# An antibody Fv against a HicB family antitoxin

The target was a bacterial type II toxin-antitoxin system HicB family antitoxin: MRLVYRVEFETDPKTGQVTAKLPSLNHTADFGDTAEEAVANLRELAAGFVEVLLNEGKAVPPSDATGGGGVFLALEIKEGKRRRRAMSNRRARK

The starting Fv, numbered sequentially along each chain: VH: QVQLQQPGAELVKPGASVKLSCKASGYTVTSLPAHWVKQRPGRGLEWIGRIFPSSGKTAYNEKFKSKATLTVDKPSSTAYMALSSLTSADSAVYYCARESGLGAGVLEYWGQGTTLTVSS VL: QAVVTQESALTTSPGETVTLTCRSSTGAITSIEYVNWVQEKPDHLFTGLIGGTGNRVPGVPARFSGSLIGDKAALTITGGQTEDEAIYFCALVLSKTYVFGGGTKLTVL

Predicted complex (target, then binder):
Amino acid sequence: MRLVYRVEFETDPKTGQVTAKLPSLNHTADFGDTAEEAVANLRELAAGFVEVLLNEGKAVPPSDATGGGGVFLALEIKEGKRRRRAMSNRRARK
Amino acid sequence: QVQLQQPGAELVKPGASVKLSCKASGYTVTSLPAHWVKQRPGRGLEWIGRIFPSSGKTAYNEKFKSKATLTVDKPSSTAYMALSSLTSADSAVYYCARESGLGAGVLEYWGQGTTLTVSS
Amino acid sequence: QAVVTQESALTTSPGETVTLTCRSSTGAITSIEYVNWVQEKPDHLFTGLIGGTGNRVPGVPARFSGSLIGDKAALTITGGQTEDEAIYFCALVLSKTYVFGGGTKLTVL
């Protein structure tokens, strides 16, 4: 499963700490000394959160549209086999 | 419901090491970071560090970098913290806590703590 | 070395509104410090209440709210109840480290 979410950044001018956030994934956020570190931590946190949602049978927020520019975080979720819905079934029937 | 199970007490000698455990039950929380917090009477709470269970990536409070080592066993849903070269200053209650996805580092679930006594 | 400061103790009565505050030695608290509020009840019973300044943990009563007031973070209990008697900690994320305040003992009489 592939998910894509827009990333928002904030930098604390006092400490230099960078926070990276996914507004569309329940405002999941993480931090680092650099934007690169913050995004790396955020990617792992967000993947874990999505895995929990899937394991509990809860809805995963849909990907953000990417056509408007900005920074996006892509998640590749390898949950093993799950009960597939319409997209996979319709493709299998062709 | 998520519950974090910690042993109630540990008694150890100065200079030894100990490995504290935090087992999750209710559902798998090994996908979200585990945190460790130290509490001494009259000294409040001190954050020790966290571990990302999938990668094993850790972050530590600088104060605890040479004292604590965090690990996770995903099959058993158990987080561990090893404390080395124990002294009386390490006598404290140690909590584990697990994040939710509500925001940066929301510590939603807490264990009841392990009371570590380092014999003087 | 950041120091996070809270009132050591506050007293309120059932039905009253009380506000606990959290101050940082590093300056004004903003959204980027990602304020958490945690409740400790007797026998080391810790529960997360609020994260990210004002985001209430599911299942936490609506009488608990978090905000920023001036340079401080605040936890407001609107219509406090006797079971709200507890120690309340704030925590800030500063330089990738959680820094806890000293805790406020709230007494409800």

All structures and binding outcomes here were computed, not measured.

## Heavy-chain CDR-H1 and CDR-H3

Round 1 made the replacement heavy Y27N, and neither the variant nor the parent was predicted to be the better binder. The tyrosine had no stable contact, and the asparagine only grazed target N55. Nearby, heavy S31 stopped packing against target E51, at no evident cost.

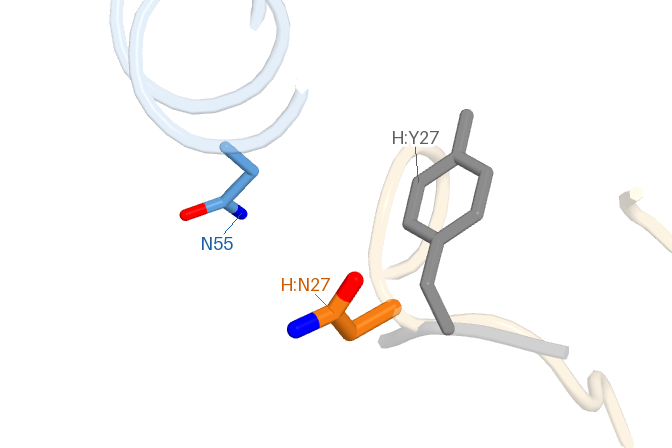
Heavy Y27N beside target N55, with the old binder overlaid on the new pose, the old side chain gray, the new one orange and the target blue. In every panel, a dashed line is a polar contact in that particular model; the discussion ignores those that don't recur across predictions.

Round 2 paired heavy L32F with light T26L, and predicted binding deteriorated. Heavy L32 had rested on G48, F49 and V52 of a target helix. Phenylalanine traded G48 for L45, and heavy S31 lost its hydrogen bond to target E51, while light position 26 remained peripheral. The ring may have disturbed the fit of CDR-H1, although neither replacement was tested alone.

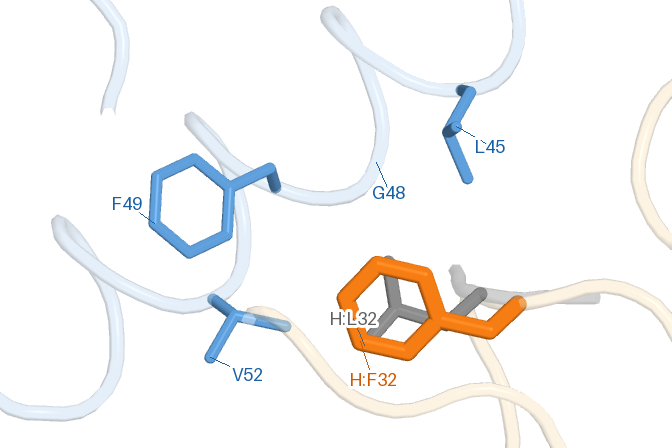
Heavy L32F with target L45, G48, F49 and V52.

In round 3, heavy L102D kept predicted binding steady. Leucine had brushed target N26 and H27, whereas aspartate lay against target F49. Accepting a charge in place of a hydrocarbon suggested that this CDR-H3 position was not tightly buried.

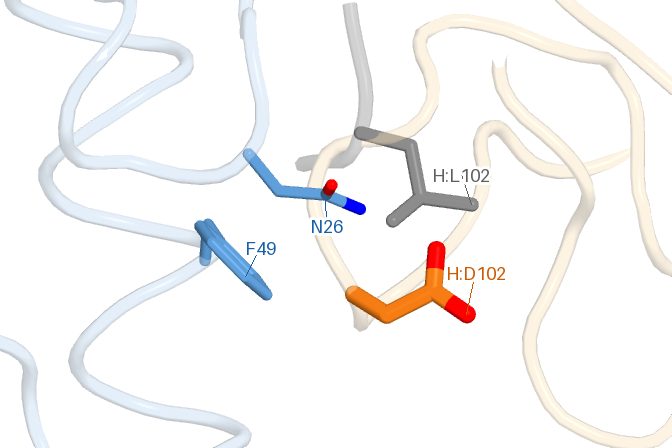
Heavy L102D with target N26 and F49, the old binder overlaid on the new pose.

## The light-chain loops and the target's strands

In round 4, light I32A seemed to favor complex formation in the model, and the variant became the parent. Alanine kept the isoleucine's packing on target E10 and D12 and added backbone hydrogen bonds to target Q17 and T19. Light E33 also settled against target D12, and light Y98 against target F31. Removing a branched side chain from this polar surface probably let CDR-L1 sit closer.

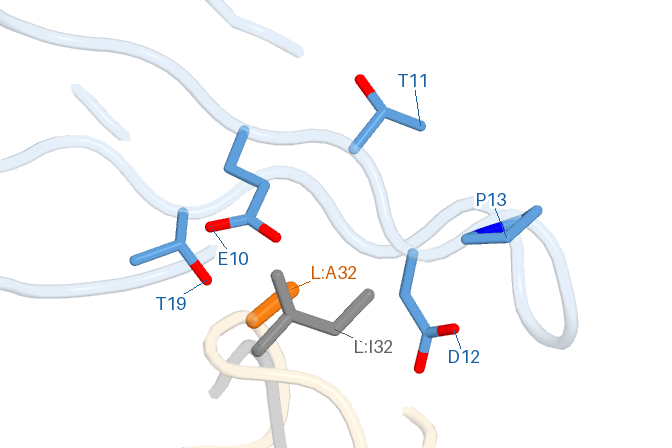
Light I32A with target E10, D12 and T19.

Round 5 combined heavy L32T, heavy G103P and light K96P, and the variant was predicted to bind far less favorably than the parent. Heavy T32 retained only a slight contact with target V52. Heavy P103, which had no amide hydrogen to donate, lost the glycine's backbone bond to target A29. Light P96 gave up salt bridges to target D33 and E37, a backbone bond to Q17 and most of the lysine's packing. With three sites weakened together, the blame could not be divided.

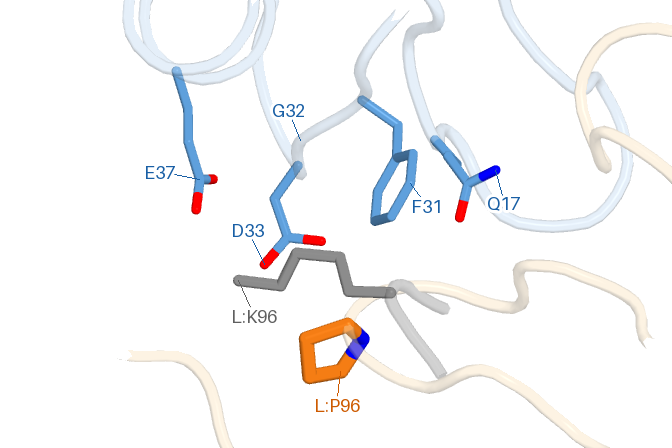
Light K96P with target Q17, F31, G32, D33 and E37.

## The heavy-chain loops and the target helix

Round 6 tested heavy L32F, G103N and A104L together, and the parent was the better predicted binder. This time heavy F32 kept the leucine's partners, target G48, F49 and V52. Heavy N103 lost the backbone bond to target A29, and heavy L104 packed on that residue, which the alanine had only skimmed. The added bulk may have fitted poorly, but no single cause was isolated.

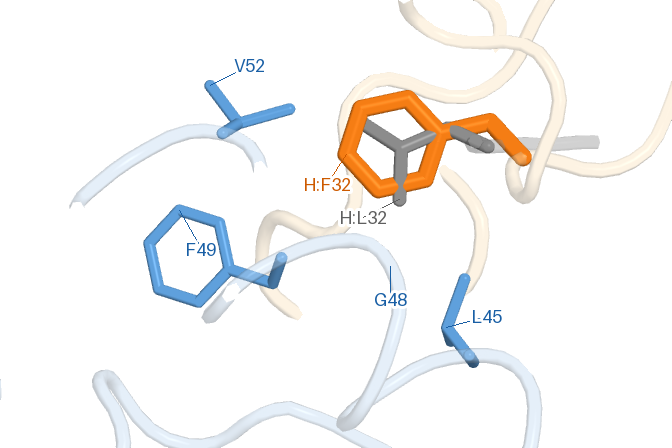
Heavy L32F with target L45, G48, F49 and V52.

With heavy Y27N and S54A in round 7, predicted binding held steady. Before and after, heavy position 27 only grazed target N55, and heavy position 54 only grazed target E44. Both appeared to lie on the rim, where the serine hydroxyl contributed little.

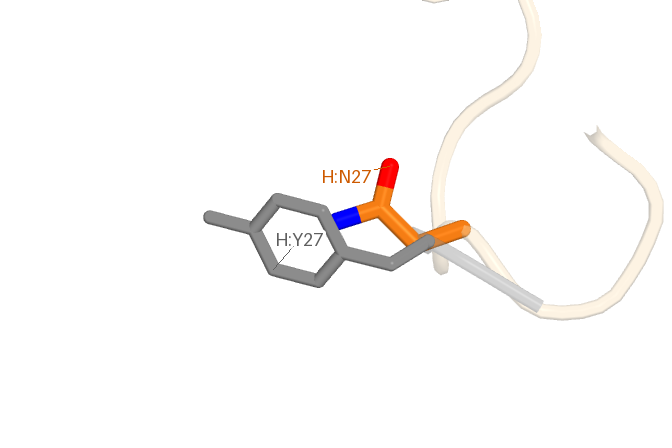
Heavy Y27N, with no target residue near enough to be drawn.

In round 8, heavy L32P, F52G and S55G sharply lowered predicted binding. All three positions lost their hold on the helix. Heavy L32 had covered target G48, F49 and V52, heavy F52 had covered target N41, E44 and L45, and heavy S55 had hydrogen-bonded to target E44. The bond from heavy S31 to target E51 also disappeared. Glycine had no side chain to fill those spaces, and proline may have distorted CDR-H1.

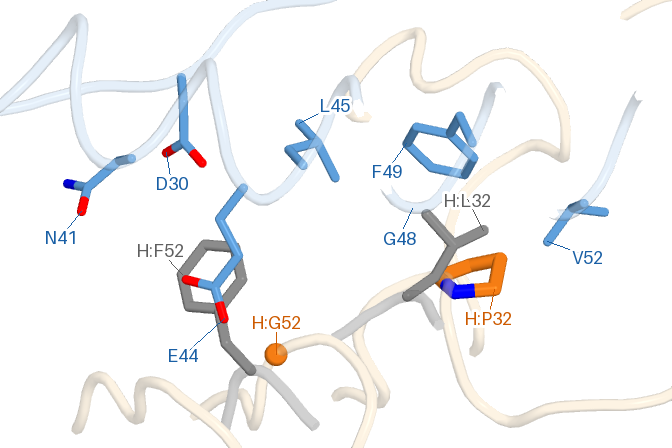
Heavy L32P and F52G with target N41, E44, L45, G48, F49 and V52.

## CDR-H3 and the light-chain contacts

Round 9 introduced heavy G103S, heavy A104K and light G27K, which seemed to strongly disfavor the modelled complex. Heavy S103 lost the backbone bond to target A29, and heavy K104 only brushed target H27. Light G27 and A28 had both made backbone bonds to target K14, and both bonds vanished, as did the one from light A32 to target Q17. Repulsion between the new light K27 and target K14 could have contributed.

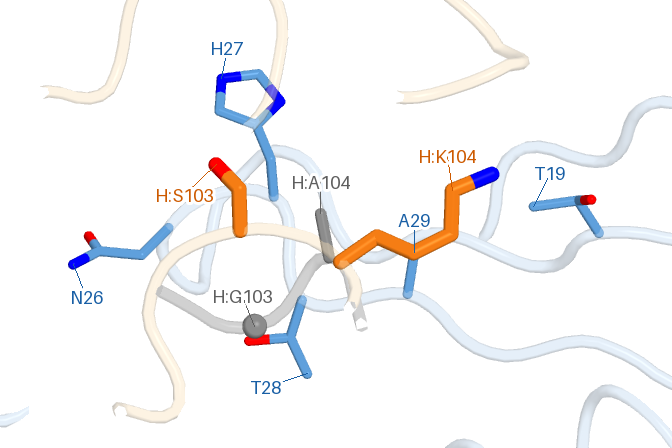
Heavy G103S and A104K with target N26, H27, T28 and A29.

Round 10 brought together heavy Y27S, light A32K and light V93Y, and the variant was computed to bind less favorably than the parent. Heavy S27 lost a marginal contact with target N55. Light K32 engaged target E10 but gave up the alanine's contacts with D12, Q17 and T19. Light Y93 still packed on target F31 but lost the valine's backbone bond to Q17, and light K96 came away from target F31 and G32. The larger side chains plausibly held the light chain off the strands.

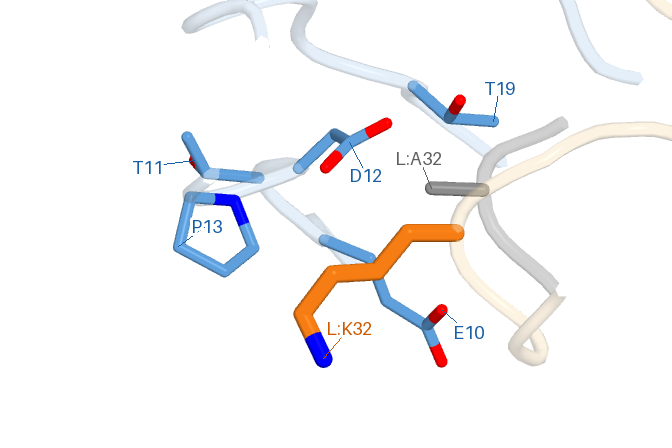
Light A32K with target E10, D12 and T19.

Round 11 tried heavy L102F alone, and the predictions could not separate variant from parent. Phenylalanine packed on target N26 and F49, where leucine had only grazed N26. As with aspartate earlier, added contact here brought no clear benefit.

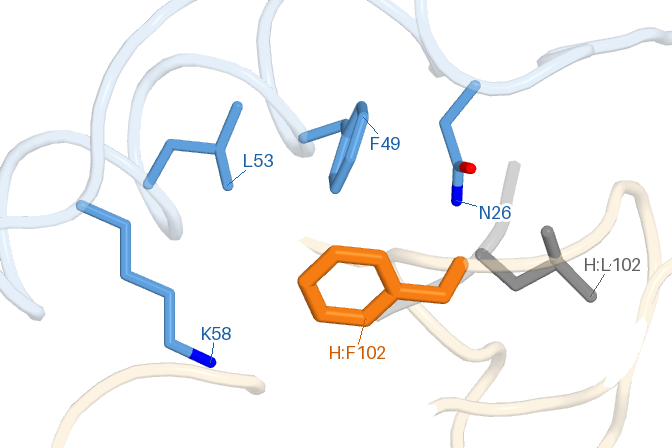
Heavy L102F with target N26, F49, L53 and K58.

For heavy R50P, light G27N and light S31F in round 12, predicted binding deteriorated severely. In the parent, heavy R50 formed a salt bridge with target D30, light G27 made a backbone bond to target K14, and light S31 hydrogen-bonded to target E10. Proline and phenylalanine could not supply those side-chain interactions, but the variant could not be placed reliably on the target, so its contacts were unknown.

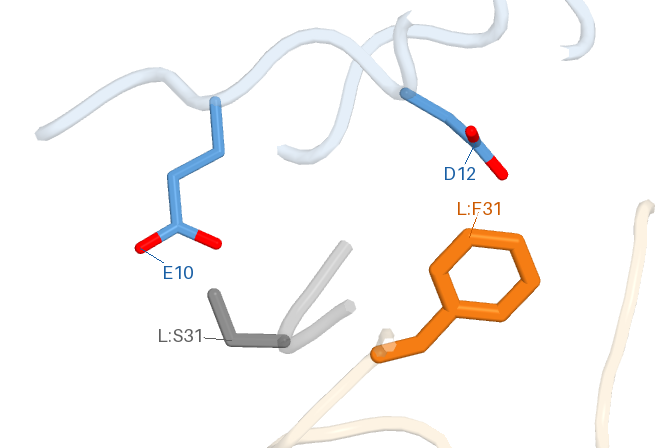
Light S31F with target E10 and D12.

In round 13, heavy G103D left predicted binding about level. Aspartate gave up the backbone bond to target A29 and made only glancing contacts with target K21 and N26 through A29. That bond was therefore dispensable here, and its loss alone was unlikely to explain rounds 5, 6 and 9.

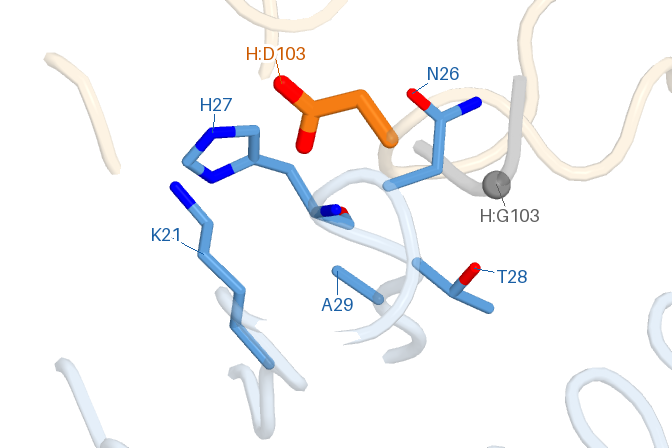
Heavy G103D with target K21, N26, H27, T28 and A29.

Round 14 joined heavy L102F to light V93I, which appeared to favor complex formation in the model, and both were carried forward. Heavy F102 again packed on target N26 and F49. Light I93 kept the valine's backbone bond to target Q17 and its packing on F31. Elsewhere, heavy Y27 gained a hydrogen bond to target E56, and light Y98 left target F31. Since heavy L102F alone had been neutral, the gain pointed to the isoleucine or to the pairing. Its extra carbon may have fitted target F31 more snugly.

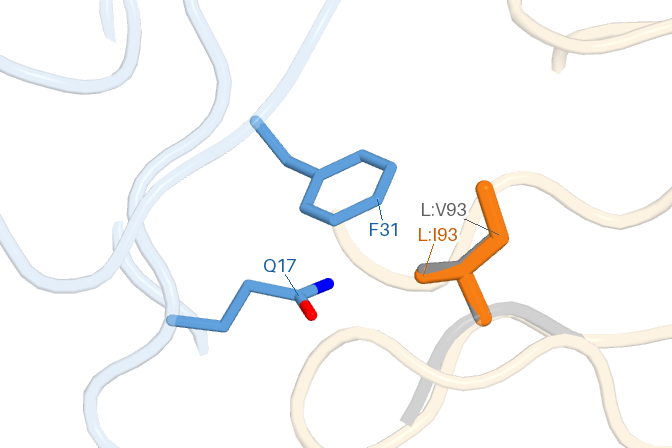
Light V93I with target Q17 and F31.

## The helix face and the interface rim

In round 15, the variant with heavy L32Q and F52M was predicted to bind less favorably than the new parent. Heavy Q32 hydrogen-bonded to the backbone of target F49 and still touched V52, but no longer packed on G48 or F49. Heavy M52 kept target E44 and L45 but lost N41. The bonds from heavy Y27 to target E56 and heavy S31 to target E51 also went. One new polar bond apparently did not make up for these losses.

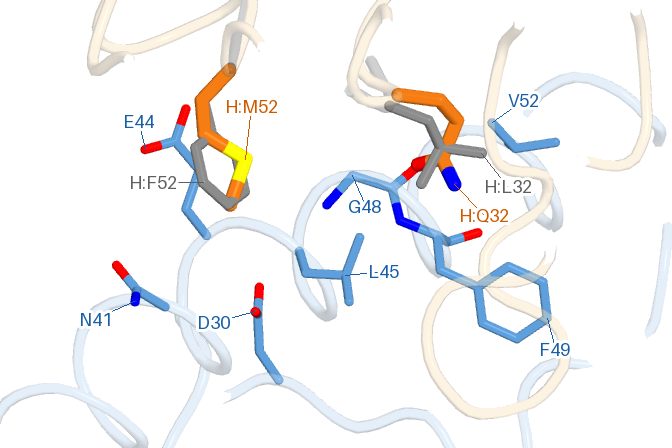
Heavy F52M and L32Q with target N41, E44, L45, G48, F49 and V52.

Round 16 tested light L94I, and the parent was predicted to bind better. Leucine had brushed target Q17, and isoleucine brushed T15 as well. Light T26 exchanged a hydrogen bond to target K14 for packing, and distant heavy Y27 lost target E56. The contacts at light position 94 itself did not explain the decline.

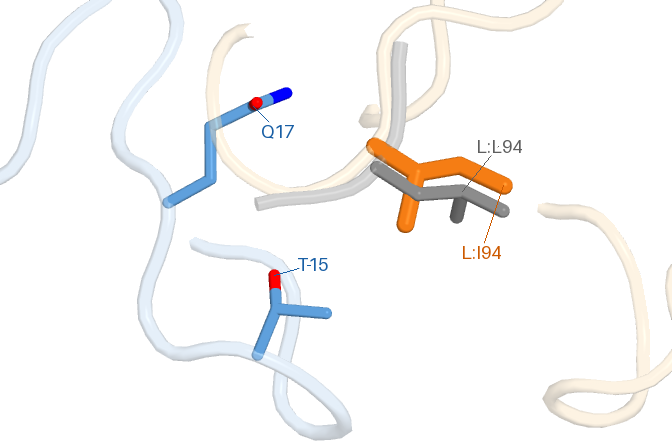
Light L94I with target T15 and Q17.

With heavy V29A in round 17, predicted binding fell. Neither residue made a stable contact with the target, yet heavy L32 lost target F49 and heavy Y27 lost target E56, while heavy T28 moved onto target V52 and E56. The valine probably supported the shape of CDR-H1 from within.

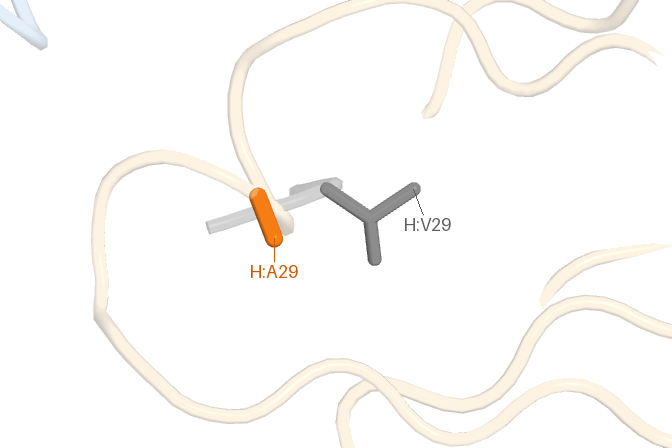
Heavy V29A, with no target residue near enough to be drawn.

In round 18, heavy S54E, heavy G103D and light G27D raised predicted binding, and all three were kept. Light D27 replaced the glycine's backbone bond to target K14 with packing against that oppositely charged residue. Heavy D103 retained the backbone bond to target N26 that the glycine made in this parent. Heavy position 54, once grazing target E44, now placed a like charge near target E51, hardly an obvious advantage. Light Y34 gained hydrogen bonds to target E10 and K21, and heavy E99 packed on target L45, although heavy Y27 lost target E56 and heavy K57 lost a salt bridge to target E44. No one replacement could be credited.

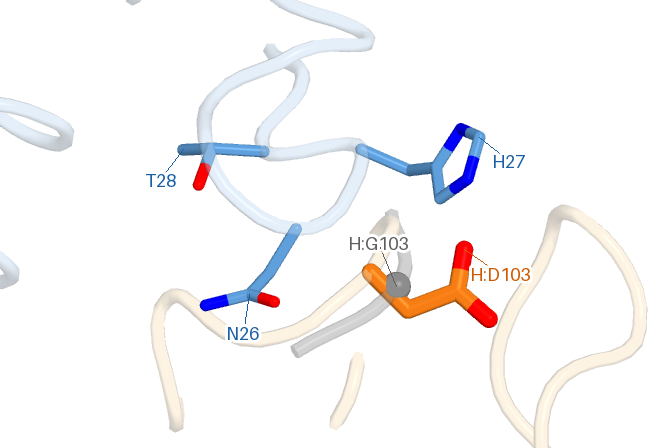
Heavy G103D with target N26, H27 and T28.

## The whole interface

The best design came from round 18 and carried heavy S54E, L102F and G103D with light G27D, I32A and V93I. It had a confidently modelled interface and was predicted to bind far better than the starting Fv.

Its sequence: VH: QVQLQQPGAELVKPGASVKLSCKASGYTVTSLPAHWVKQRPGRGLEWIGRIFPESGKTAYNEKFKSKATLTVDKPSSTAYMALSSLTSADSAVYYCARESGFDAGVLEYWGQGTTLTVSS VL: QAVVTQESALTTSPGETVTLTCRSSTDAITSAEYVNWVQEKPDHLFTGLIGGTGNRVPGVPARFSGSLIGDKAALTITGGQTEDEAIYFCALILSKTYVFGGGTKLTVL

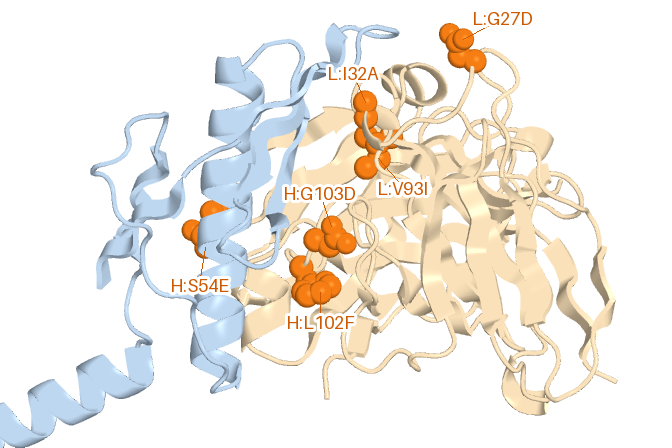
The final complex, with the target pale blue, the binder pale orange and the side chains that differ from the start as orange spheres.

On the target helix, the predictions favored hydrophobic cover edged with hydrogen bonds: leucine at heavy 32 over target G48, F49 and V52, phenylalanine at heavy 52 over target E44 and L45, and serines at heavy 31 and 55 for target E51 and E44. Valine at heavy 29 appeared to brace this arrangement. Every variant that replaced heavy L32 or F52 fared worse, though always with other changes present.

Along the strands, the predictions favored a small residue at light 32, a branched aliphatic one at light 93 against target F31, and leucine over isoleucine at light 94. The best design kept positive charges at heavy 50 for target D30 and light 96 for target D33 and E37. It also had light Y34 bonding to target E10 and K21, acidic light D27 and E33 beside target K14, and CDR-L3 backbone bonds to target Q17.

Heavy positions 27, 54 and 102 tolerated varied side chains, and heavy 103 accepted aspartate. The predictions argued against combinations that added bulk or lysine to the close-fitting parts of CDR-L1, or that put proline or glycine in place of the side chains covering the helix and forming the salt bridges.